Side-chain changes in a nanobody designed against 7,8-dihydroneopterin aldolase

The target was 7,8-dihydroneopterin aldolase from Alteromonadaceae: MDKIHIEGLEVFALIGVYDWEREHQQRLIVDVELCADLSMAAQTDNVDNTLNYAQIAQGIKDFAAKSQFKLIEALASHMVDWLLQSFPMLKKVRLKLSKPDILANAKNVAVEFTKEQTL

The starting nanobody, numbered sequentially along its chain, was: QLQLVESGGGLVQAGGSMRLSCAASGSIIDDTVGWHRQAPGKQRELVAAINSRGTGYDDSVKGRFTISRDNTKNTVYLQMNSLKVEDTAVYYCARLDFSDLSLKRYWGQGTQVTVSS

The two are predicted to dock like this:
Amino acid sequence: MDKIHIEGLEVFALIGVYDWEREHQQRLIVDVELCADLSMAAQTDNVDNTLNYAQIAQGIKDFAAKSQFKLIEALASHMVDWLLQSFPMLKKVRLKLSKPDILANAKNVAVEFTKEQTL
Amino acid sequence: QLQLVESGGGLVQAGGSMRLSCAASGSIIDDTVGWHRQAPGKQRELVAAINSRGTGYDDSVKGRFTISRDNTKNTVYLQMNSLKVEDTAVYYCARLDFSDLSLKRYWGQGTQVTVSS
């Protein structure tokens, strides 16, 4: 299955349970694998036959900016659902959501969800 | 609440064609609308979906089925060509509601498609 990778995508979201976390958006990092059949696009060189990864990246940013989840697990899981249902061409999505600043003694904390298209 | 009504099902011989319609009671321009099917004793499965960003198809129908929409009639179509007995199922239209990030799915009543050999 063919894939498009968007790596290191910076997003901003309200995230966390504490009042001070709810006052400002926080920076998160999205890494996503977008699984789809890209053979027609590769054969035709026609943008109408492929995923618009710029539109997907903007959609991910907008989803995060509008979200009010407390847990990164909830945000990531719903973000995957939103991707699958917003882009019918997608067969499968693997998404890692990172919050690098959550633990002082760790480089990163991330959650990862993999889901298949179920529209 | 937006309502969906499927129509166009019936009996068709293998190799034949049929077009299903899903009429919505309101605008679907910003929605994702999909066709699902359920054969007797099987789980409901996605067939095809469409929104402003594109279309998607299950591998079993790719090249034979075409999903399209008419935003002026708030209607989504499924053109089914080269029908096989295995395509026999109740076909359901579904709409995804993005209004509150819940991604709730709303179903029509279904229309029976029967493909005879």

Nothing here was measured: the structures and all effects on binding were a model's predictions.

Step 1, R53Q in CDR2, ranked about level with the starting design. The binder's Arg53 had rested against target Gln55, Ser86 and Phe87 and hydrogen-bonded to the Ser86 backbone, whereas glutamine kept only the Phe87 contact. Arginine's extra reach apparently added little, and the start remained the incumbent, the best design so far.

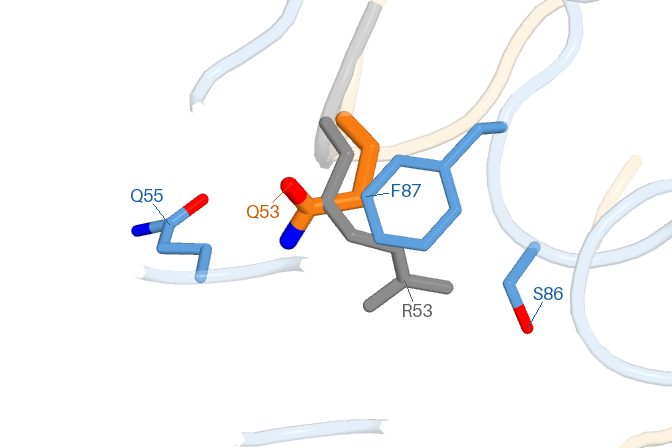
R53Q with target Gln55, Ser86 and Phe87, showing the old side chain in gray, the new in orange and the target in blue. Each close-up shows one of several predicted models, with close polar atoms joined by dashes; only those that persist from model to model count as bonds in the text.

Step 2 combined S52D and G56L in CDR2 with L96A in CDR3, and it ranked worse. In the incumbent, Ser52 had no stable target contact, Gly56 grazed target Pro88 and Met89, and Leu96 lay against target Gln85 and Leu119. The variant could not be placed reliably, so no single change could be blamed.

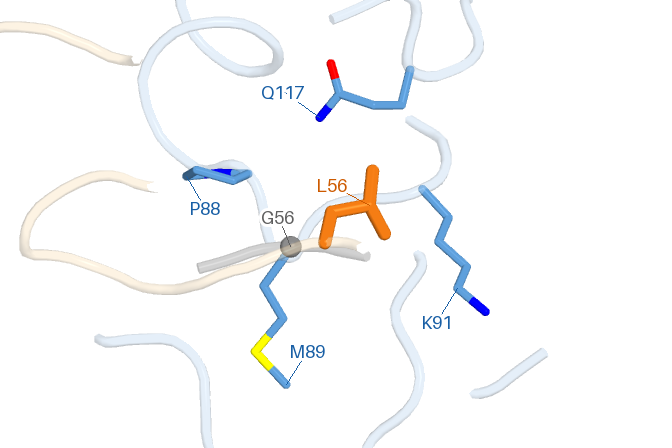
G56L with target Pro88, Met89, Lys91 and Gln117.

Step 3, L96A alone, left the ranking essentially unchanged and was not kept. Alanine lost target Leu119 and only brushed Gln85, so leucine's bulk seemed dispensable. The previous setback therefore probably involved one or both CDR2 changes.

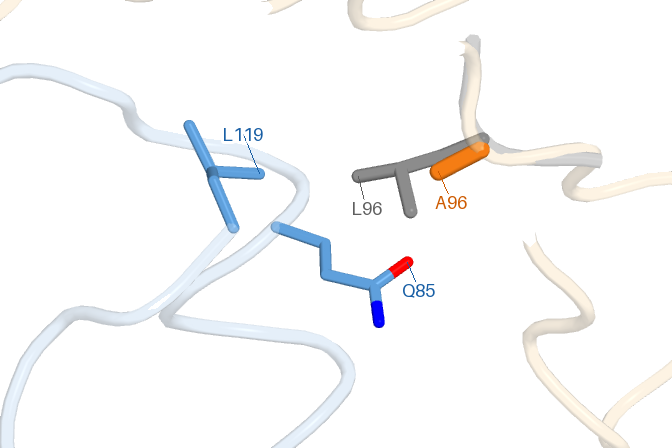
L96A with target Gln85 and Leu119.

With F98M in CDR3, step 4 came out ahead in the prediction and became the incumbent. Phenylalanine had leaned on target Gln85, and methionine reached Ser86 as well. A flexible, unbranched chain may have followed this helical surface more easily than a rigid ring.

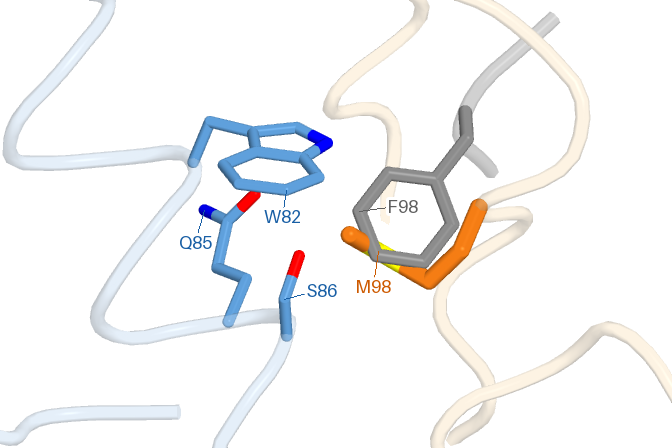
F98M with target Trp82, Gln85 and Ser86.

Step 5 made T32S in CDR1 with A49G and I50V in CDR2, and it ranked far worse. The binder's Thr32 had hydrogen-bonded to the backbone of target Gln85, both Thr32 and Ala49 had touched target Leu119, and Ile50 had skimmed target Pro88. No dependable arrangement emerged for the variant. Each change removed a methyl group's worth of bulk, which together may have loosened the fit.

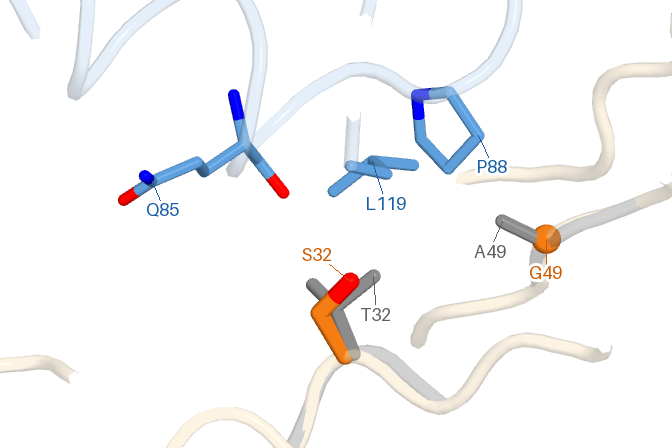
T32S and A49G, overlaid on the earlier design's pose, with target Gln85, Pro88 and Leu119.

Step 6 brought together R53Q, L96A and the CDR3 change D97V. It ranked far better, and all three were carried forward. The binder's Gln53 kept only target Phe87, the Ala96 backbone hydrogen-bonded to target Gln85, and Val97 lightly touched that glutamine where aspartate had made no lasting contact. Elsewhere, binder Thr32 gained packing and a hydrogen bond with Gln85, and binder Leu46 reached target Gln117. Binder His36 lost its bond to the target Leu119 backbone, and Met98 lost target Ser86.

R53Q and L96A had each been neutral in the starting design, which made D97V a tempting explanation, since removing a charge beside an interface can lower the cost of shedding water. However, it was never tried alone, so the credit belonged to the combination.

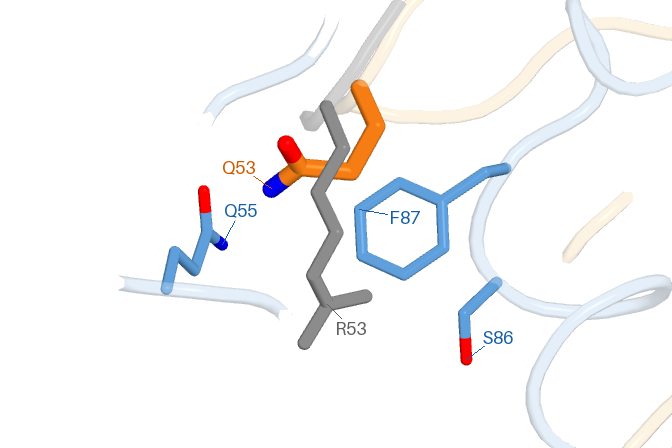
R53Q with target Gln55, Ser86 and Phe87.

S102R in CDR3, step 7, was expected to help and joined the incumbent. Serine had hydrogen-bonded to target His78, while arginine lay against both His78 and the loop residue Phe69. Its long chain and flat, charged tip suit aromatic neighbours, which may have outweighed the lost bond.

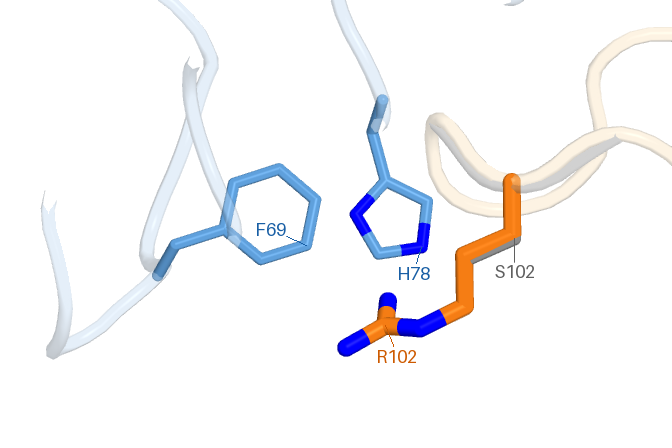
S102R with target Phe69 and His78.

Step 8, A49Y in CDR2, came out far behind in the prediction. Alanine had sat against Leu119, the target's terminal residue, and with tyrosine the model found no convincing placement. There was probably too little room for a ring.

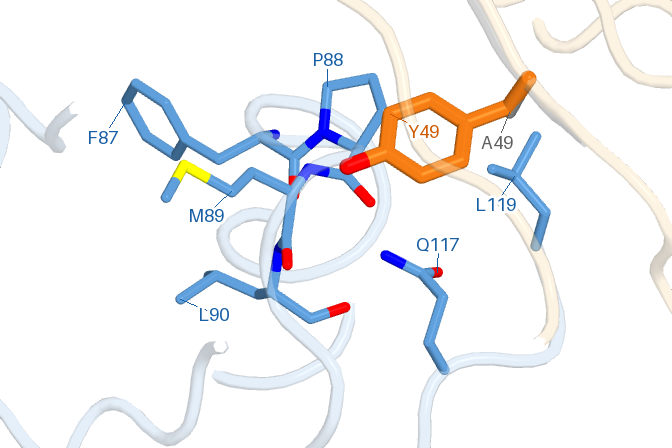
A49Y, overlaid on the earlier design's pose, with target Phe87, Pro88, Met89, Leu90, Gln117 and Leu119.

G56D in CDR2, step 9, was expected to hurt badly. Glycine had just reached target Pro88 and Met89, and the aspartate variant's position was uncertain. A charge beside this nonpolar loop could be costly, but a need for glycine's small size or backbone freedom would also fit step 2, which included leucine here.

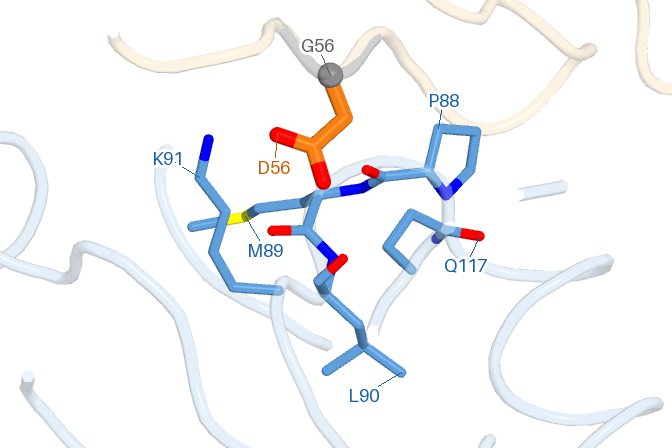
G56D, overlaid on the earlier design's pose, with target Pro88, Met89, Leu90, Lys91 and Gln117.

Step 10, L103I in CDR3, ranked far worse. Both isomers contacted Asp81 and Gln85 on the target helix, but elsewhere binder Leu46, Ala96 and Met98 lost their packing against target Thr118, Leu119 and Gln85, respectively. Isoleucine branches nearer the backbone, which may have shifted the loop and the way the binder sat.

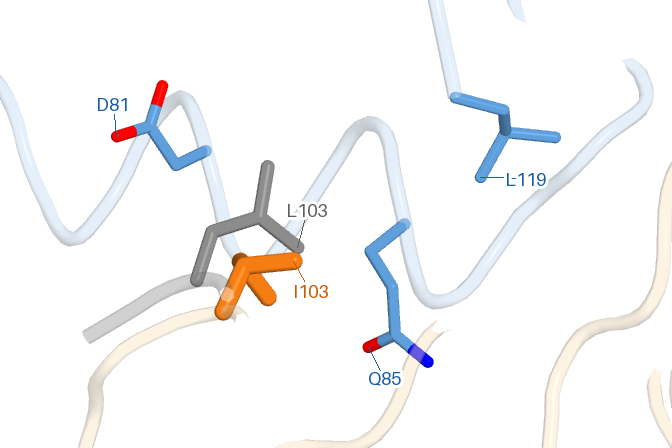
L103I with target Asp81, Gln85 and Leu119.

In step 11, Y57A in CDR2 made little difference to the ranking, and the incumbent stayed. Either residue hydrogen-bonded to target Lys91 through its own backbone, which probably explained why the ring could be spared.

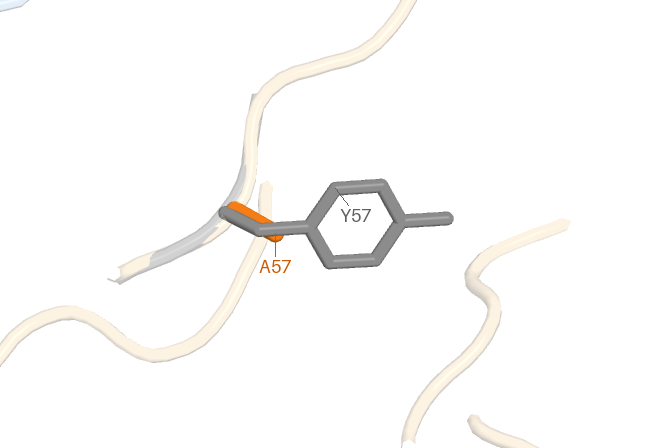
Y57A, with no target residue near enough to be drawn.

Step 12, the reversal M98F, ranked worse. Methionine now lay against target Trp82 and Gln85, and phenylalanine added Phe63 and Asp81 to these. The contacts did not explain the result, but it agreed with step 4: methionine was preferred in both backgrounds, even when the ring touched more of the target.

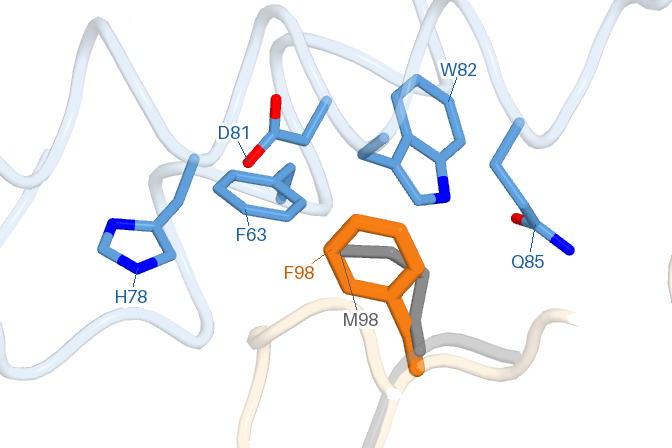
M98F with target Phe63, His78, Asp81, Trp82 and Gln85.

Step 13 joined N51L in CDR2 to L101I and R105Y in CDR3, and it fell far behind in the prediction. Binder Asn51 had hydrogen-bonded to the target backbone at Gln85 and Ser86, and binder Arg105 had done so at Leu119. Binder Leu101 had nestled among target Phe63, Lys66, Ser67 and Phe69. The variant gave no trustworthy complex. Leucine's side chain cannot replace asparagine's hydrogen bonds, but any of the changes could have contributed.

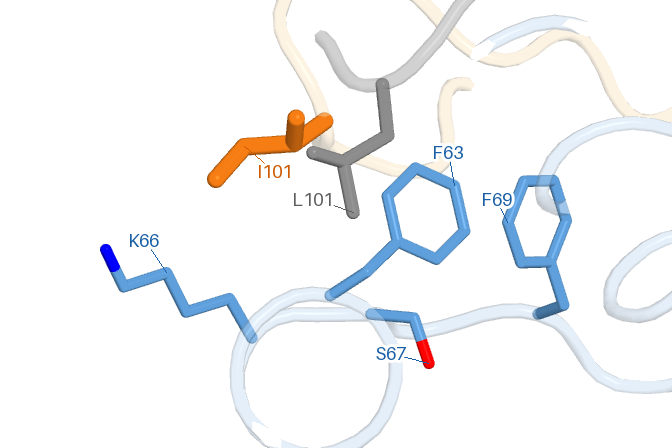
L101I with target Phe63, Lys66, Ser67 and Phe69.

Step 14, L101W, ranked far worse. Tryptophan kept leucine's partners and added packing and a backbone hydrogen bond with target His78, while binder Arg105 gained a bond to the target Thr118 backbone. However, binder Thr32 lost its packing against target Gln85, and binder Leu46 parted from target Gln117 and Thr118. Accommodating the large ring may have disturbed the rest of the interface.

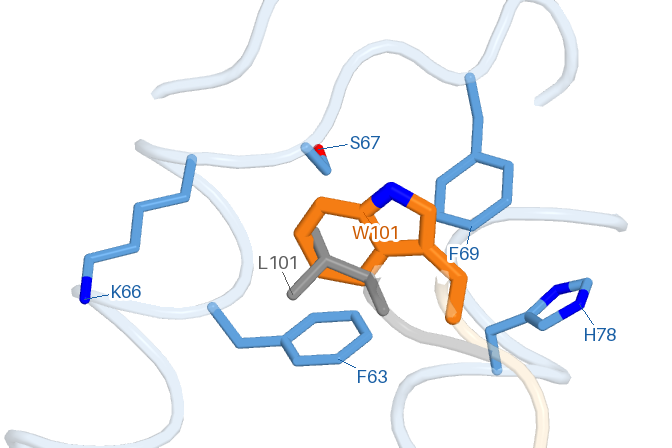
L101W with target Phe63, Lys66, Ser67, Phe69 and His78.

G54M in CDR2, step 15, was expected to hurt. Glycine had made only glancing contact with target Pro88. Methionine spread across the target's Leu51, Phe87, Pro88 and Met89, but the binder's neighbouring Gln53 lost Phe87. The new hydrophobic contact perhaps came at the expense of a loop shape that glycine allowed.

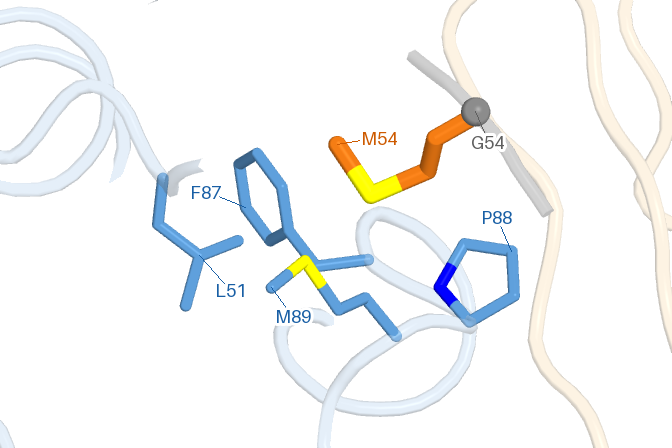
G54M with target Leu51, Phe87, Pro88 and Met89.

Step 16 combined Q53R, M98F and L101F, and it ranked far worse. Arginine exchanged glutamine's hydrogen bond to target Gln55 for one to the Ser86 backbone. Binder Phe98 gained target Phe63 and Asp81 but left Gln85. Binder Phe101 kept leucine's partners, although the adjacent Arg102 lost target Phe69. M98F had already ranked worse alone, but the shares of this larger drop could not be separated.

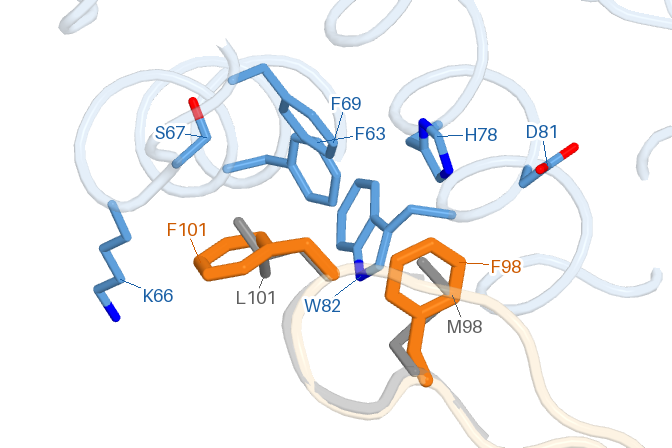
L101F and M98F with target Phe63, Lys66, Ser67, Phe69, His78, Asp81 and Trp82.

With N51T in CDR2, step 17 came out far behind in the prediction. Threonine preserved the contact with target Pro88 and the bond to the Ser86 backbone, but not the bond to the Gln85 backbone. Binder Met98 also traded target Gln85 for Phe63, and binder His36 gained target Leu119. Asparagine's longer amide seemed to bridge the target backbone in a way that a hydroxyl could not.

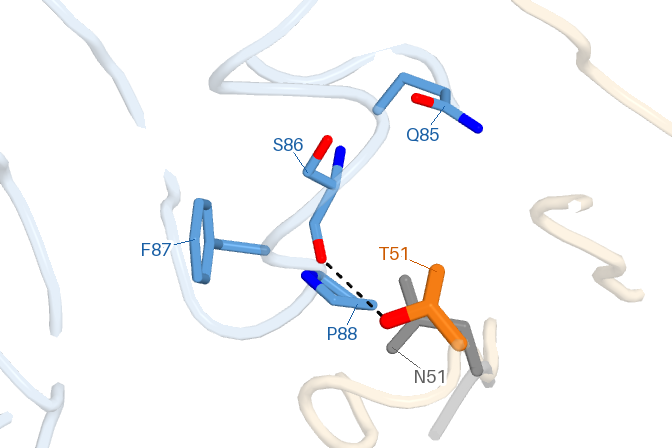
N51T with target Gln85, Ser86, Phe87 and Pro88.

Step 18, L101Y, was expected to hurt greatly. Tyrosine kept target Phe63 and Phe69, gave up Lys66 and Ser67, and gained packing and a backbone hydrogen bond with His78. Binder Met98 and Arg105 picked up contacts, but Thr32's packing and Ala96's bond with target Gln85 disappeared, as did binder Leu46's contact with target Thr118. As with tryptophan, a ring here appeared to unsettle distant contacts.

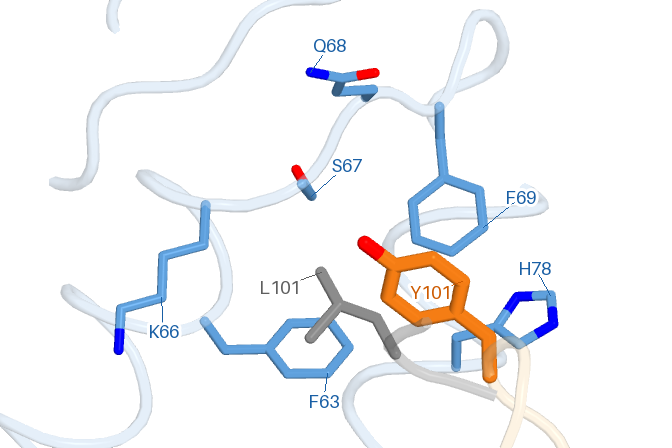
L101Y with target Phe63, Lys66, Ser67, Gln68, Phe69 and His78.

The best design overall was the incumbent from step 7, carrying R53Q, L96A, D97V, F98M and S102R. It ranked far better than the start, and its interface was predicted with confidence. Its sequence was: QLQLVESGGGLVQAGGSMRLSCAASGSIIDDTVGWHRQAPGKQRELVAAINSQGTGYDDSVKGRFTISRDNTKNTVYLQMNSLKVEDTAVYYCARAVMSDLRLKRYWGQGTQVTVSS

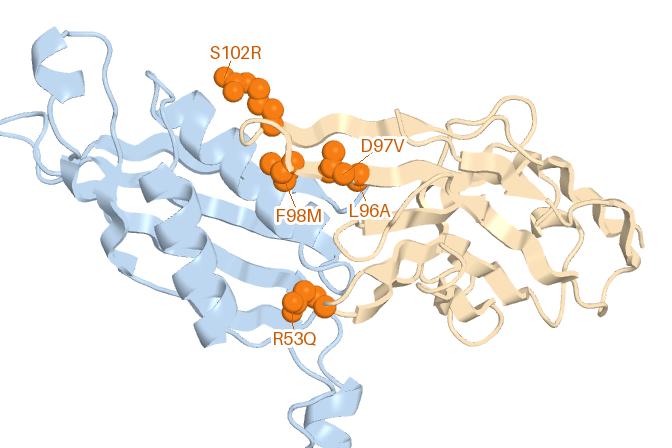
The whole final complex, with the target pale blue, the binder pale orange and the side chains that differ from the start as orange spheres.

The predictions favored a binder gathered around target Gln85, which was held by the binder's Thr32, Asn51, Ala96, Met98 and Leu103. Single changes supported an amide at 51, flexible methionine over phenylalanine at 98, and leucine over isoleucine at 103. Gln53, Ala96 and Val97 were favored only as a set. Near target Phe63, Phe69 and His78, the preferred binder residues were a moderately sized aliphatic Leu101 and a long Arg102.

The target's tail, Gln117 to Leu119, was met by the binder's His36, Leu46, Arg105 and a small Ala49. Framework Asp59 and Lys62 formed salt bridges with target Lys91 and Asp37, though neither was varied, and binder position 57 seemed to need only its backbone.

The predictions argued against large rings at binder positions 49 and 101, against replacing Gly54 or Gly56, and against trimming 32, 49 and 50 together. Above all, they favored preserving the fit at target Gln85 and along the tail over adding contacts at any one position.